The target is the plasmid stabilization protein from Hyphomicrobiales.

Target sequence: MTKAIVYSSRAREDVLDIWYWIAKNSGLSTADKIIEQIENRISRLADHPEMGPARPDIAETARMLVVERWLVLYATDGDAVRVVRVVDGVVDLRRVGWDV

Starting antibody Fv, numbered sequentially along each chain: VH: EVQLVESGGGLVQPGGSLRLSCAASGFTISSYIMNWVRQAPGKGLEWVGEIRKYNDIPTTHYAESVKGRFTISRDDSKNSLYLQMNSLKTEDTAVYYCARVPSGASYSDDPDANKAPWGQGTTVTVSS VL: DIVMTQTPLSLSVTPGQPASISCKSSQSLLLFGIMNILNWVLQKPGQSPQRLIYEASIRDSGVPDRFSGSGSGTDFTLKISRVEAEDVGVYYCMQVLYLLTFGQGTKLEIK

Backbone model:
């Protein structure tokens, strides 16, 4: 069964911030390519919601998908995959807020 | 209520300096991308610069027309944004607005998260 | 820089008639395949700019439903189904994806 992909407000802001940072440092074309890679991996969660391993150390329902240097923090809830955060892999995950 | 109020405009000679202030109320200014935008008499809107955070580090960017002459800063204890303008030119004559411009839609439960207030503007006239 | 090109630069419209404003960007504003990072802003005479539309098509709170935004990628349109006297002013499209830029503005007048 295909689940809907839903982005939290913080996850949408995270992606905008990532795109902007890459665009500034590496150019617009590189930013588009990397965001497309992240989006493509997230889209697979619709059919494979347990593809990312569980991360109870972050939050009880948390799962994590690694996309190159970026970490997609998400949870599954009935018919949906909720993308909670998209963060740079150098960030201390214990300091990342879990607001969903 | 979410509000922005600019001040500090005035008449300045070419080559002079002026500092504009923008006081924010109803929200924490450091949590949002903040912009300065100007409008010359009878002209359209022109972006001046921004201040935002990336990985908790304040980062500024400027239009080419002002780079090296203008500096945006923020004082979190006063919840205020500033525009320091140096080496002013007659083409810098404009109404200057500060604005909260969200990069994208927020689906936060906070009804104020998606608001995009602009201040009333403050006038800078650069003339000999 | 992302260049925003707006047409027409002025409109003179009989009250009750529709109006349409086109905005084209020099590159795609579609992020993540779902978000067009494009706003429409109105500056009424003697007032500060105010946002009307964000994400290309979502009306801000308090904006009448006669205003609608559409388009994706590089081509965007603002439509007013029936122009009223209070709609006079200058309309700007603005991209908010990268280092804000504005269209030239479209002055709307009642004829």
């Amino acid at each position: 069964m295909t689940k809907a992909i839903v982005y939290s407000s913080r996850a949408r802001e995270d992606v905008l911030d990532i795109w902007y940072w890459i665009a500034k440092n590496s150019g617009l074309s590189t930013a588009d390519k990397i965001i497309e890679q992240i989006e493509n991996r997230i889209s697979r969660l619709a059919d494979h919601p347990e593809m990312g391993p569980a991360r109870p150390d972050i939050a009880e329902t948390a799962r994590m998908l690694v996309v190159e240097r970026w970490l997609v923090l998400y949870a599954t809830d009935g018919d949906a995959v909720r993308v909670v955060r998209v963060v740079d892999g150098v960030v201390d995950l214990r300091r990342v807020g879990w607001d969903v | 209520e979410v509000q922005l109020v600019e001040s500090g405009g005035g008449l300045v000679q070419p080559g002079g300096s002026l500092r504009l202030s923008c006081a924010a109320s109803g929200f924490t200014i450091s949590s949002y991308i903040m912009n300065w935008v100007r409008q010359a008499p009878g002209k359209g809107l022109e972006w001046v610069g921004e201040i935002r955070k990336y990985n908790d580090i304040p980062t500024t960017h400027y239009a080419e027309s002002v780079k090296g002459r203008f500096t945006i800063s923020r004082d979190d204890s006063k919840n205020s944004l500033y525009l320091q303008m140096n080496s002013l030119k007659t083409e810098d004559t404009a109404v200057y607005y500060c604005a909260r411009v969200p990069s994208g839609a927020s689906y936060s439960d906070d009804p104020d998260a998606n608001k995009a207030p602009w201040g009333q503007g403050t006038t800078v006239t650069v003339s000999s | 820089d992302i260049v925003m090109t707006q047409t027409p630069l002025s409109l003179s419209v009989t009250p009750g008639q529709p109006a349409s404003i086109s905005c084209k960007s020099s590159q795609s504003l579609l992020l993540f395949g779902i978000m067009n990072i494009l706003n429409w802003v109105l500056q009424k005479p003697g007032q500060s700019p105010q946002r009307l539309i964000y994400e290309a098509s979502i009306r801000d709170s308090g904006v009448p439903d006669r205003f609608s935004g559409s388009g994706s990628g590089t081509d965007f349109t603002l439509k007013i189904s029936r122009v009223e006297a209070e709609d006079v002013g200058v309309y700007y499209c603005m991209q908010v994806l990268y280092l804000l830029t504005f269209g030239q503005g479209t002055k709307l007048e009642i004829k």

All structures and binding outcomes described here are computed; none has been measured.

## Mutant 1

The first mutant has tyrosine in place of H:Arg52, tryptophan in place of H:Ser103, lysine in place of L:Phe32 and isoleucine in place of L:Tyr98 (H: and L: mark the binder's heavy and light chains; target residues have no prefix). At the start, H:Arg52 touches Tyr20, H:Ser103 touches Leu16, L:Phe32 covers a largely nonpolar patch around Val15, and L:Tyr98 lies against Trp19 and its neighbours.

The binder bearing these swaps is predicted to hold the target far less well than the parent, meaning the best design so far. It cannot be placed reliably, and no single swap can be blamed.

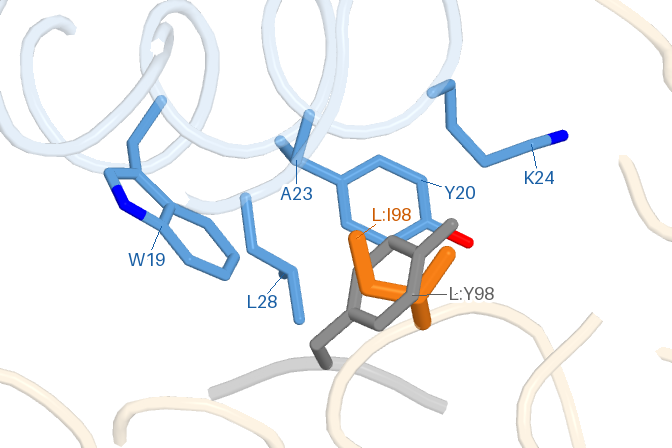
Isoleucine (orange) in place of L:Tyr98 (gray), with target residues Trp19, Tyr20, Ala23, Lys24 and Leu28 in blue. Here and below, any dashes link polar atoms that lie close in one sampled model; the description keeps to bonds found in a majority of the models.

## Mutant 2

Isoleucine in place of L:Tyr98 now appears alone, removing a CDR-L3 ring that touches Trp19, Tyr20, Ala23, Lys24 and Leu28. If this swap is made, binding is likely to be comparable, and the parent stays. Isoleucine keeps Trp19, Tyr20 and Lys24, which apparently suffices here. By itself, then, this swap does not explain mutant 1.

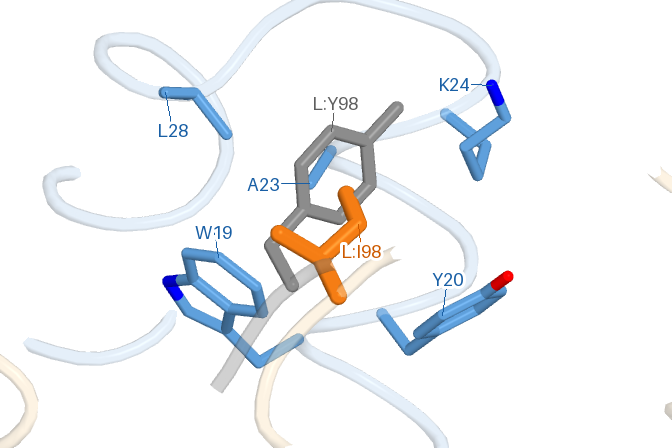
Isoleucine in place of L:Tyr98, beside Trp19, Tyr20 and Lys24.

## Mutant 3

This mutant combines valine in place of H:Arg52, phenylalanine in place of H:Tyr107, glutamine in place of L:Ile34 and methionine in place of L:Leu99. H:Arg52 rests on Tyr20 and L:Ile34 on Tyr7, while L:Leu99 grazes Tyr20 and Lys24 and H:Tyr107 has no lasting contact.

Against the target, the combination makes for a far worse predicted binder. No dependable bound structure emerges, so contacts cannot identify the cause.

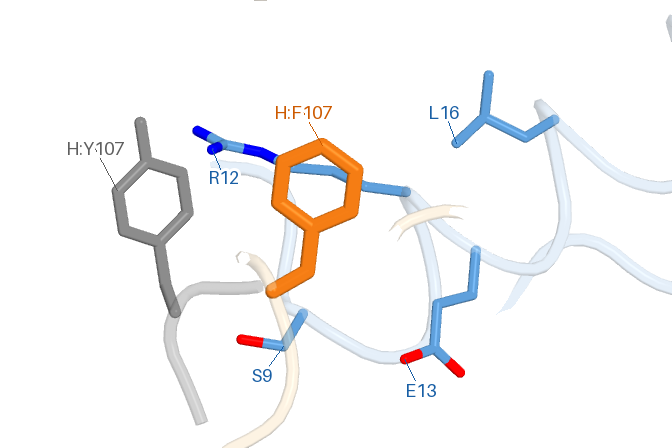
Phenylalanine in place of H:Tyr107, with Ser9, Arg12, Glu13 and Leu16.

## Mutant 4

The swaps are threonine in place of both H:Asn55 and H:Ser108, arginine in place of L:Ile34 and valine in place of L:Ile37. H:Asn55 brushes Val91, H:Ser108 has no steady partner, and the CDR-L1 isoleucines touch Tyr7 and Leu16, respectively.

Once these are introduced, the modelled interaction weakens greatly, and the binder's position becomes uncertain. Placing arginine near Arg12 or trimming the contact with Leu16 could contribute, but neither is tested alone.

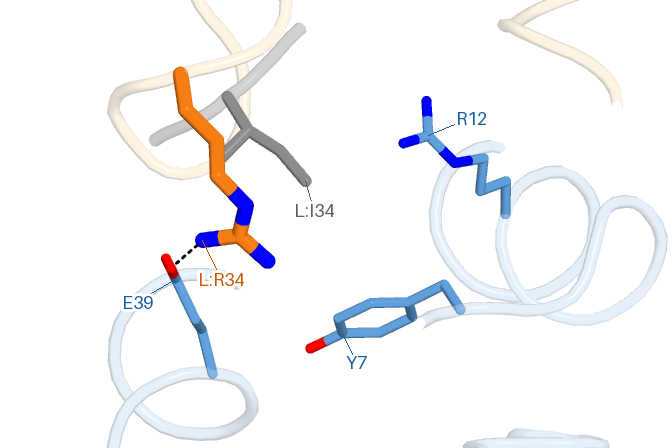
Arginine in place of L:Ile34, with Tyr7, Arg12 and Glu39.

## Mutant 5

Aspartate in place of L:Leu99 changes a CDR-L3 residue that only skims Tyr20 and Lys24. The computed interaction gains strength over the parent, and the swap is carried forward. Aspartate forms a salt bridge with Lys24, although H:Tyr54 loses contact with Asp17. A carboxylate probably suits the neighbouring positive charge better than a loosely placed hydrocarbon does.

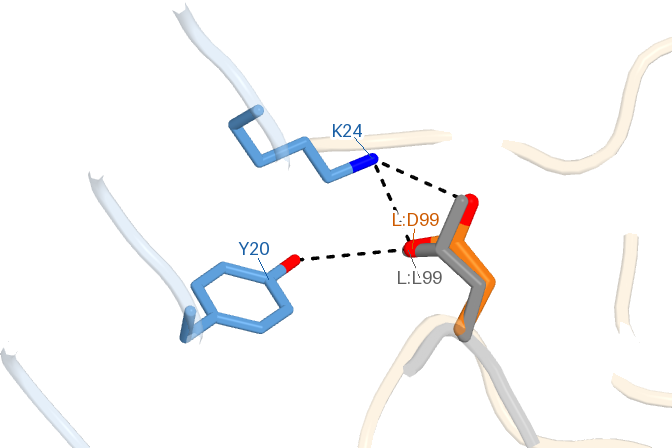
Aspartate in place of L:Leu99, beside Tyr20 and Lys24.

## Mutant 6

Glycine in place of L:Asp99 removes the side chain paired with Lys24. With this swap, the modelled complex seems far more loosely bound and has no reliable arrangement. The missing salt bridge is probably only part of the reason, since leucine also lacked it; glycine may additionally make the loop too flexible.

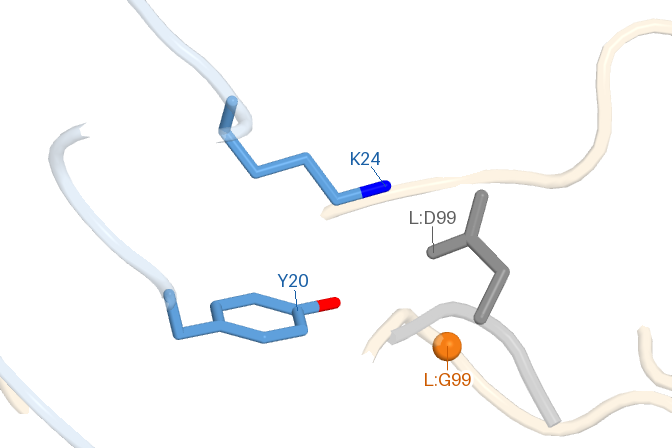
Glycine in place of L:Asp99, with Tyr20 and Lys24.

## Mutant 7

Glutamate in place of H:Arg52 reverses the charge of the CDR-H2 residue lying against Tyr20. The binder bearing it is predicted to hold the target much less well than the parent. Its placement is too uncertain to give contacts, but repulsion from nearby Asp17 is a plausible cause.

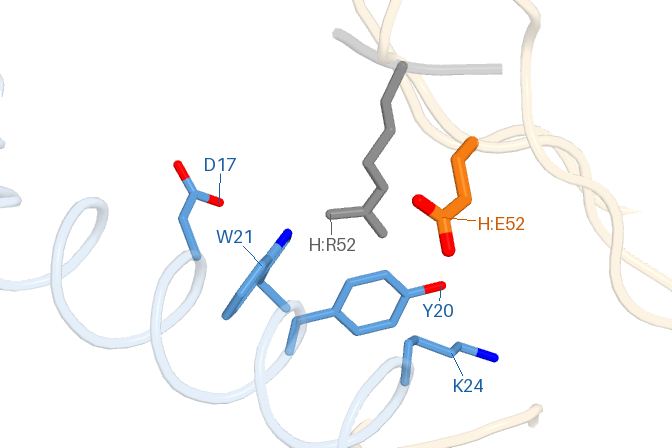
Glutamate in place of H:Arg52, with Asp17, Tyr20, Trp21 and Lys24.

## Mutant 8

Leucine stands in place of L:Tyr98, which in this parent touches Tyr20, Ala23, Lys24 and Leu28. If this swap is made, binding is expected to be poorer. Leucine meets Trp19, Tyr20 and Lys24 but misses Ala23 and Leu28, and L:Leu31 loses Ile35. Isoleucine reached the same residues without penalty in an earlier parent, so shorter reach alone is no explanation; side-chain shape or the adjacent L:Asp99 may matter.

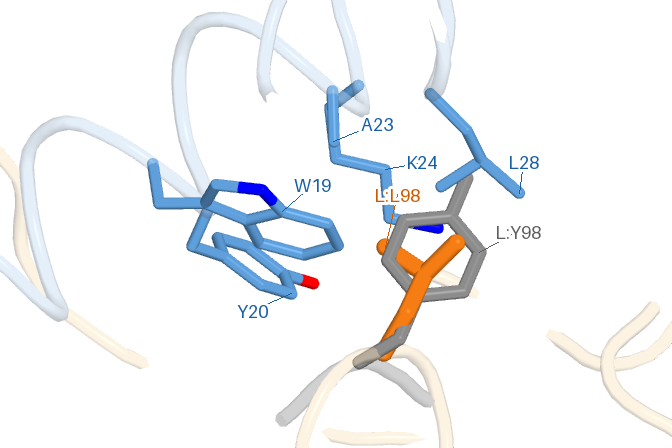
Leucine in place of L:Tyr98, with Trp19, Tyr20, Ala23, Lys24 and Leu28.

## Mutant 9

Serine in place of H:Asp112 removes a CDR-H3 charge that has no persistent partner on the target. The swap makes for an essentially unchanged binder in the prediction and is not kept. Serine makes no steady contact either, consistent with a position outside the interface.

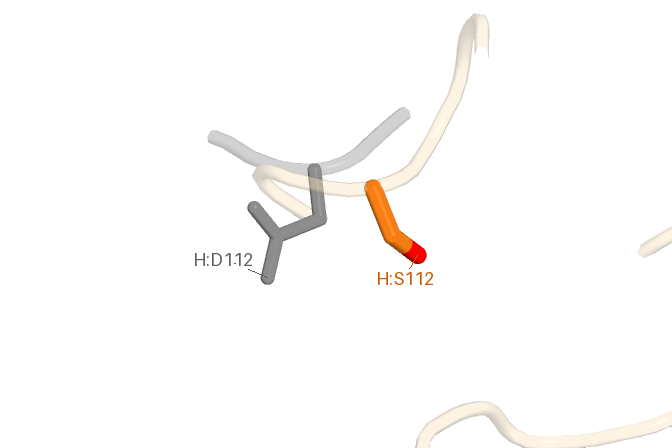
Serine in place of H:Asp112, with no target residue close enough to draw.

## Mutant 10

Arginine in place of H:Ser103 lengthens a small CDR-H3 residue that touches Leu16. Once it is introduced, the predicted interaction strengthens, and this mutant becomes the parent. Arginine retains Leu16 and forms salt bridges with Glu13 and Asp17, while L:Gln27 gains contact with Leu28. The two acids lie about a helical turn apart, a spacing that probably suits one long, positive side chain.

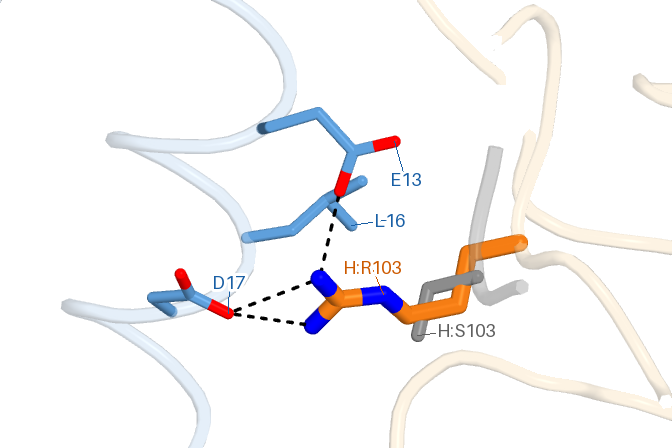
Arginine in place of H:Ser103, beside Glu13, Leu16 and Asp17.

## Mutant 11

Leucine in place of L:Phe32 removes a CDR-L1 ring that touches Tyr7, Val15, Ile35, Ile38, Glu39 and Ile42. With leucine, the modelled complex seems more tightly bound, and the swap is retained. Only Tyr7, Val15 and Glu39 remain in contact. Elsewhere, L:Asp99 gains a hydrogen bond to Tyr20 and L:Glu55 loses its salt bridge with Arg12. These changes do not readily explain the gain, though a smaller residue may let the binder settle more comfortably.

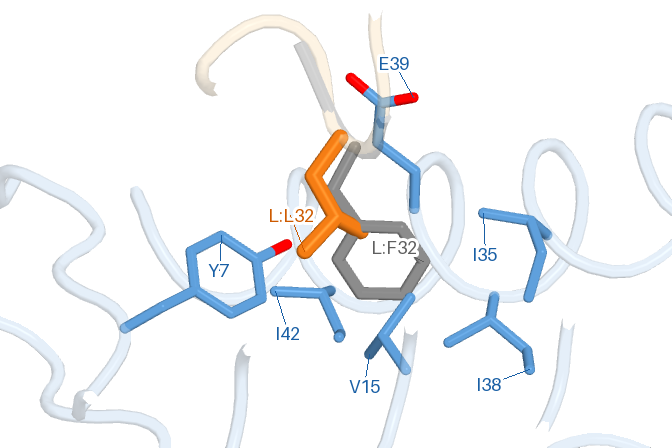
Leucine in place of L:Phe32, with Tyr7, Val15, Ile35, Ile38, Glu39 and Ile42.

## Mutant 12

Threonine in place of H:Ser106 adds a methyl group to a CDR-H3 residue that just reaches Ser9. The computed interaction keeps about the strength of the parent, which stays. Threonine rests against Glu13, and H:Tyr107 picks up the target's Asp99, but these contacts apparently add little.

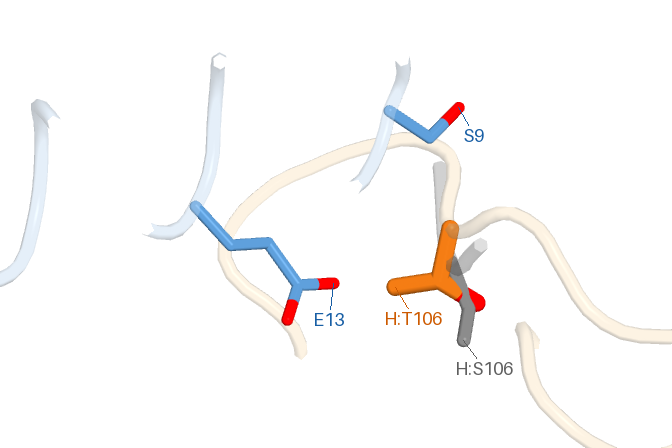
Threonine in place of H:Ser106, beside Ser9 and Glu13.

## Mutant 13

Threonine stands in place of H:Tyr107, whose ring now lies against Ser9 and Arg10. The binder bearing it is predicted to hold the target about as well as the parent, and the swap is not adopted. Threonine keeps only Ser9, suggesting that the ring and its contact with Arg10 are dispensable.

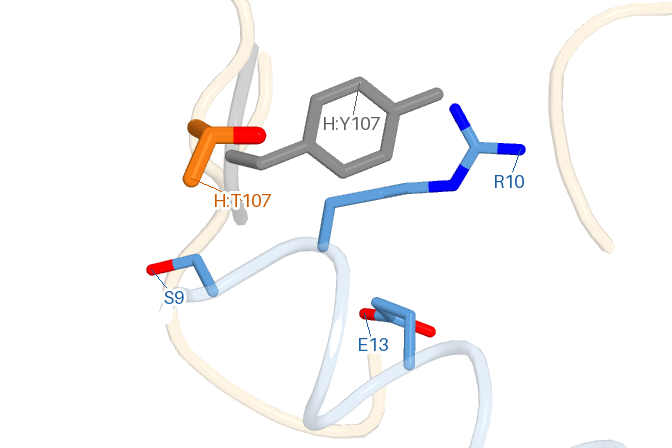
Threonine in place of H:Tyr107, with Ser9, Arg10 and Glu13.

## Mutant 14

Tyrosine in place of L:Leu97 enlarges a CDR-L3 residue that sits against Trp19. If this swap is made, binding is expected to be far poorer. Tyrosine touches both Leu16 and Trp19, but L:Leu31 loses Val15, Trp19 and Ile35, and both it and L:Leu32 now meet Arg12. The larger ring seems to crowd CDR-L1 out of its nonpolar seat.

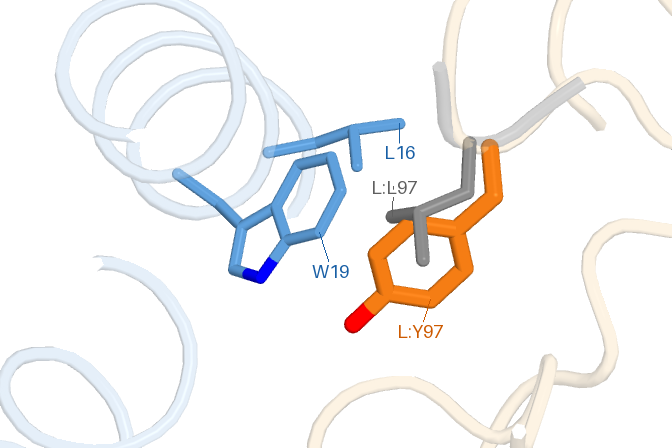
Tyrosine in place of L:Leu97, beside Leu16 and Trp19.

## Mutant 15

Glutamine in place of L:Tyr98 puts an amide where the ring touches Trp19, Tyr20, Ala23, Lys24 and Leu28. This makes for a far worse predicted binder. Ala23 and Leu28 drop out of reach, L:Leu31 loses Val15, and L:Asp99 loses its hydrogen bond to Tyr20, although L:Gln27 gains one to Asp32. Glutamine touches the same residues as isoleucine and leucine did, so its larger penalty may reflect its polarity against an aromatic surface.

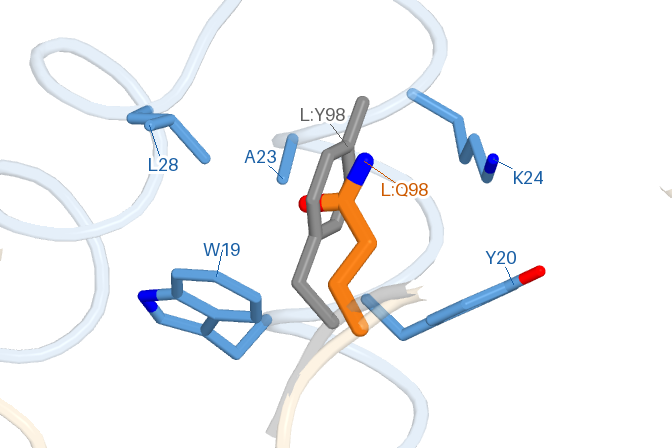
Glutamine in place of L:Tyr98, with Trp19, Tyr20, Ala23, Lys24 and Leu28.

## Mutant 16

This mutant has valine in place of H:Gly104, aspartate in place of H:Tyr107, isoleucine in place of L:Leu31 and threonine in place of L:Ile34. In the parent, H:Gly104 has no stable contact, H:Tyr107 touches Ser9 and Arg10, L:Leu31 meets Val15, Leu16, Trp19 and Ile35, and L:Ile34 rests on Tyr7.

Once the swaps are introduced, the modelled interaction strengthens, and all are carried forward. H:Val104 lies against Glu13, and H:Asp107 forms a salt bridge with Arg82 and hydrogen bonds with Ser9 involving both backbone and side chain. L:Ile31 keeps Leu16 and Trp19, L:Thr34 has no lasting contact, and L:Gln27 gains a hydrogen bond to Asp32. The new polar network may outweigh the reduced CDR-L1 packing, but no swap can be credited individually.

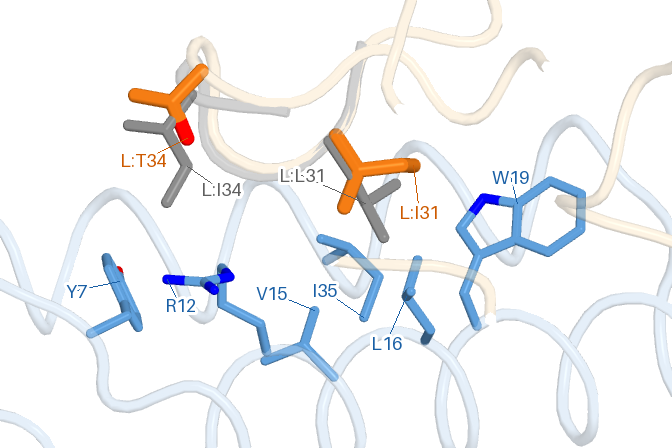
Isoleucine in place of L:Leu31 and threonine in place of L:Ile34, with Tyr7, Val15, Leu16, Trp19 and Ile35.

## Mutant 17

Lysine stands in place of H:Arg52, which now pairs with Asp17 as well as resting on Tyr20. The predicted interaction keeps roughly the strength of the parent, which is retained. Lysine only grazes those residues, and H:Glu50 loses its hydrogen bond to Tyr20. Together with the glutamate result, this suggests that charge matters more here than exact contacts.

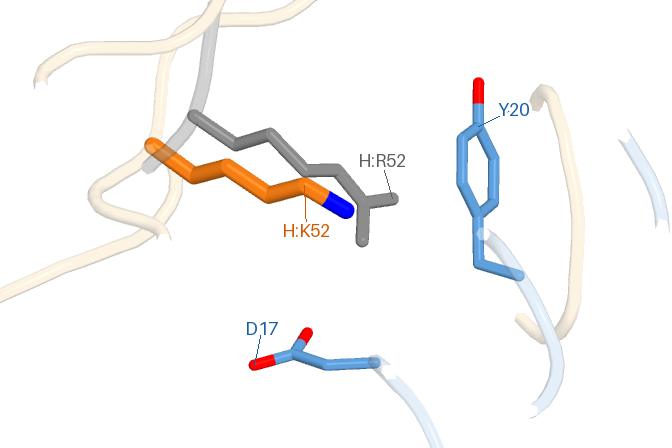
Lysine in place of H:Arg52, beside Asp17 and Tyr20.

## The resulting design

Mutant 16 is the best overall, with a confidently modelled interface and far better predicted binding than the start. It carries H:Arg103, H:Val104, H:Asp107, L:Ile31, L:Leu32, L:Thr34 and L:Asp99.

Final sequence: VH: EVQLVESGGGLVQPGGSLRLSCAASGFTISSYIMNWVRQAPGKGLEWVGEIRKYNDIPTTHYAESVKGRFTISRDDSKNSLYLQMNSLKTEDTAVYYCARVPRVASDSDDPDANKAPWGQGTTVTVSS VL: DIVMTQTPLSLSVTPGQPASISCKSSQSLLILGTMNILNWVLQKPGQSPQRLIYEASIRDSGVPDRFSGSGSGTDFTLKISRVEAEDVGVYYCMQVLYDLTFGQGTKLEIK

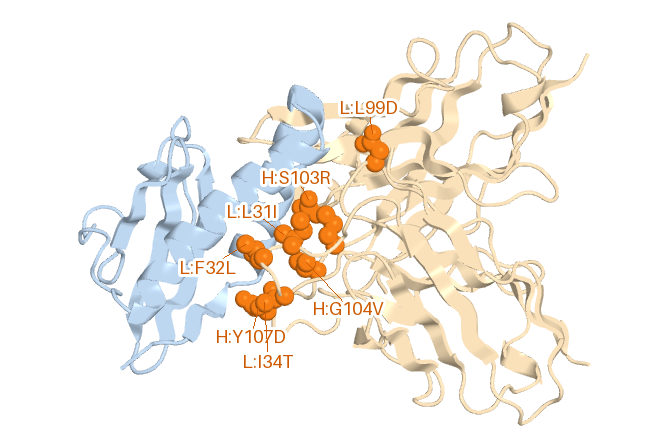
The final complex, with the target pale blue, the binder pale orange and side chains that differ from the start as orange spheres.

The predictions favor a binder that covers the helical face bearing Leu16, Trp19 and Tyr20 and complements the charges around it. Medium-sized aliphatic residues at L:31, L:32, L:37 and L:97 supply much of the nonpolar cover, alongside tyrosine at L:98, while H:Glu50 and H:His61 hydrogen-bond to Tyr20. The best-supported charge preferences are arginine at H:103 for Glu13 and Asp17, a positive residue at H:52 near Asp17, and aspartate at L:99 for Lys24. Aspartate at H:107, facing Ser9 and Arg82, is supported only as part of a combination.

The predictions disfavor a negative charge at H:52, glycine at L:99, a bulky ring at L:97, and glutamine or, less severely, leucine at L:98. Wider contact is not in itself rewarded: at both L:32 and L:97, leucine is favored over an aromatic residue that touches more of the target.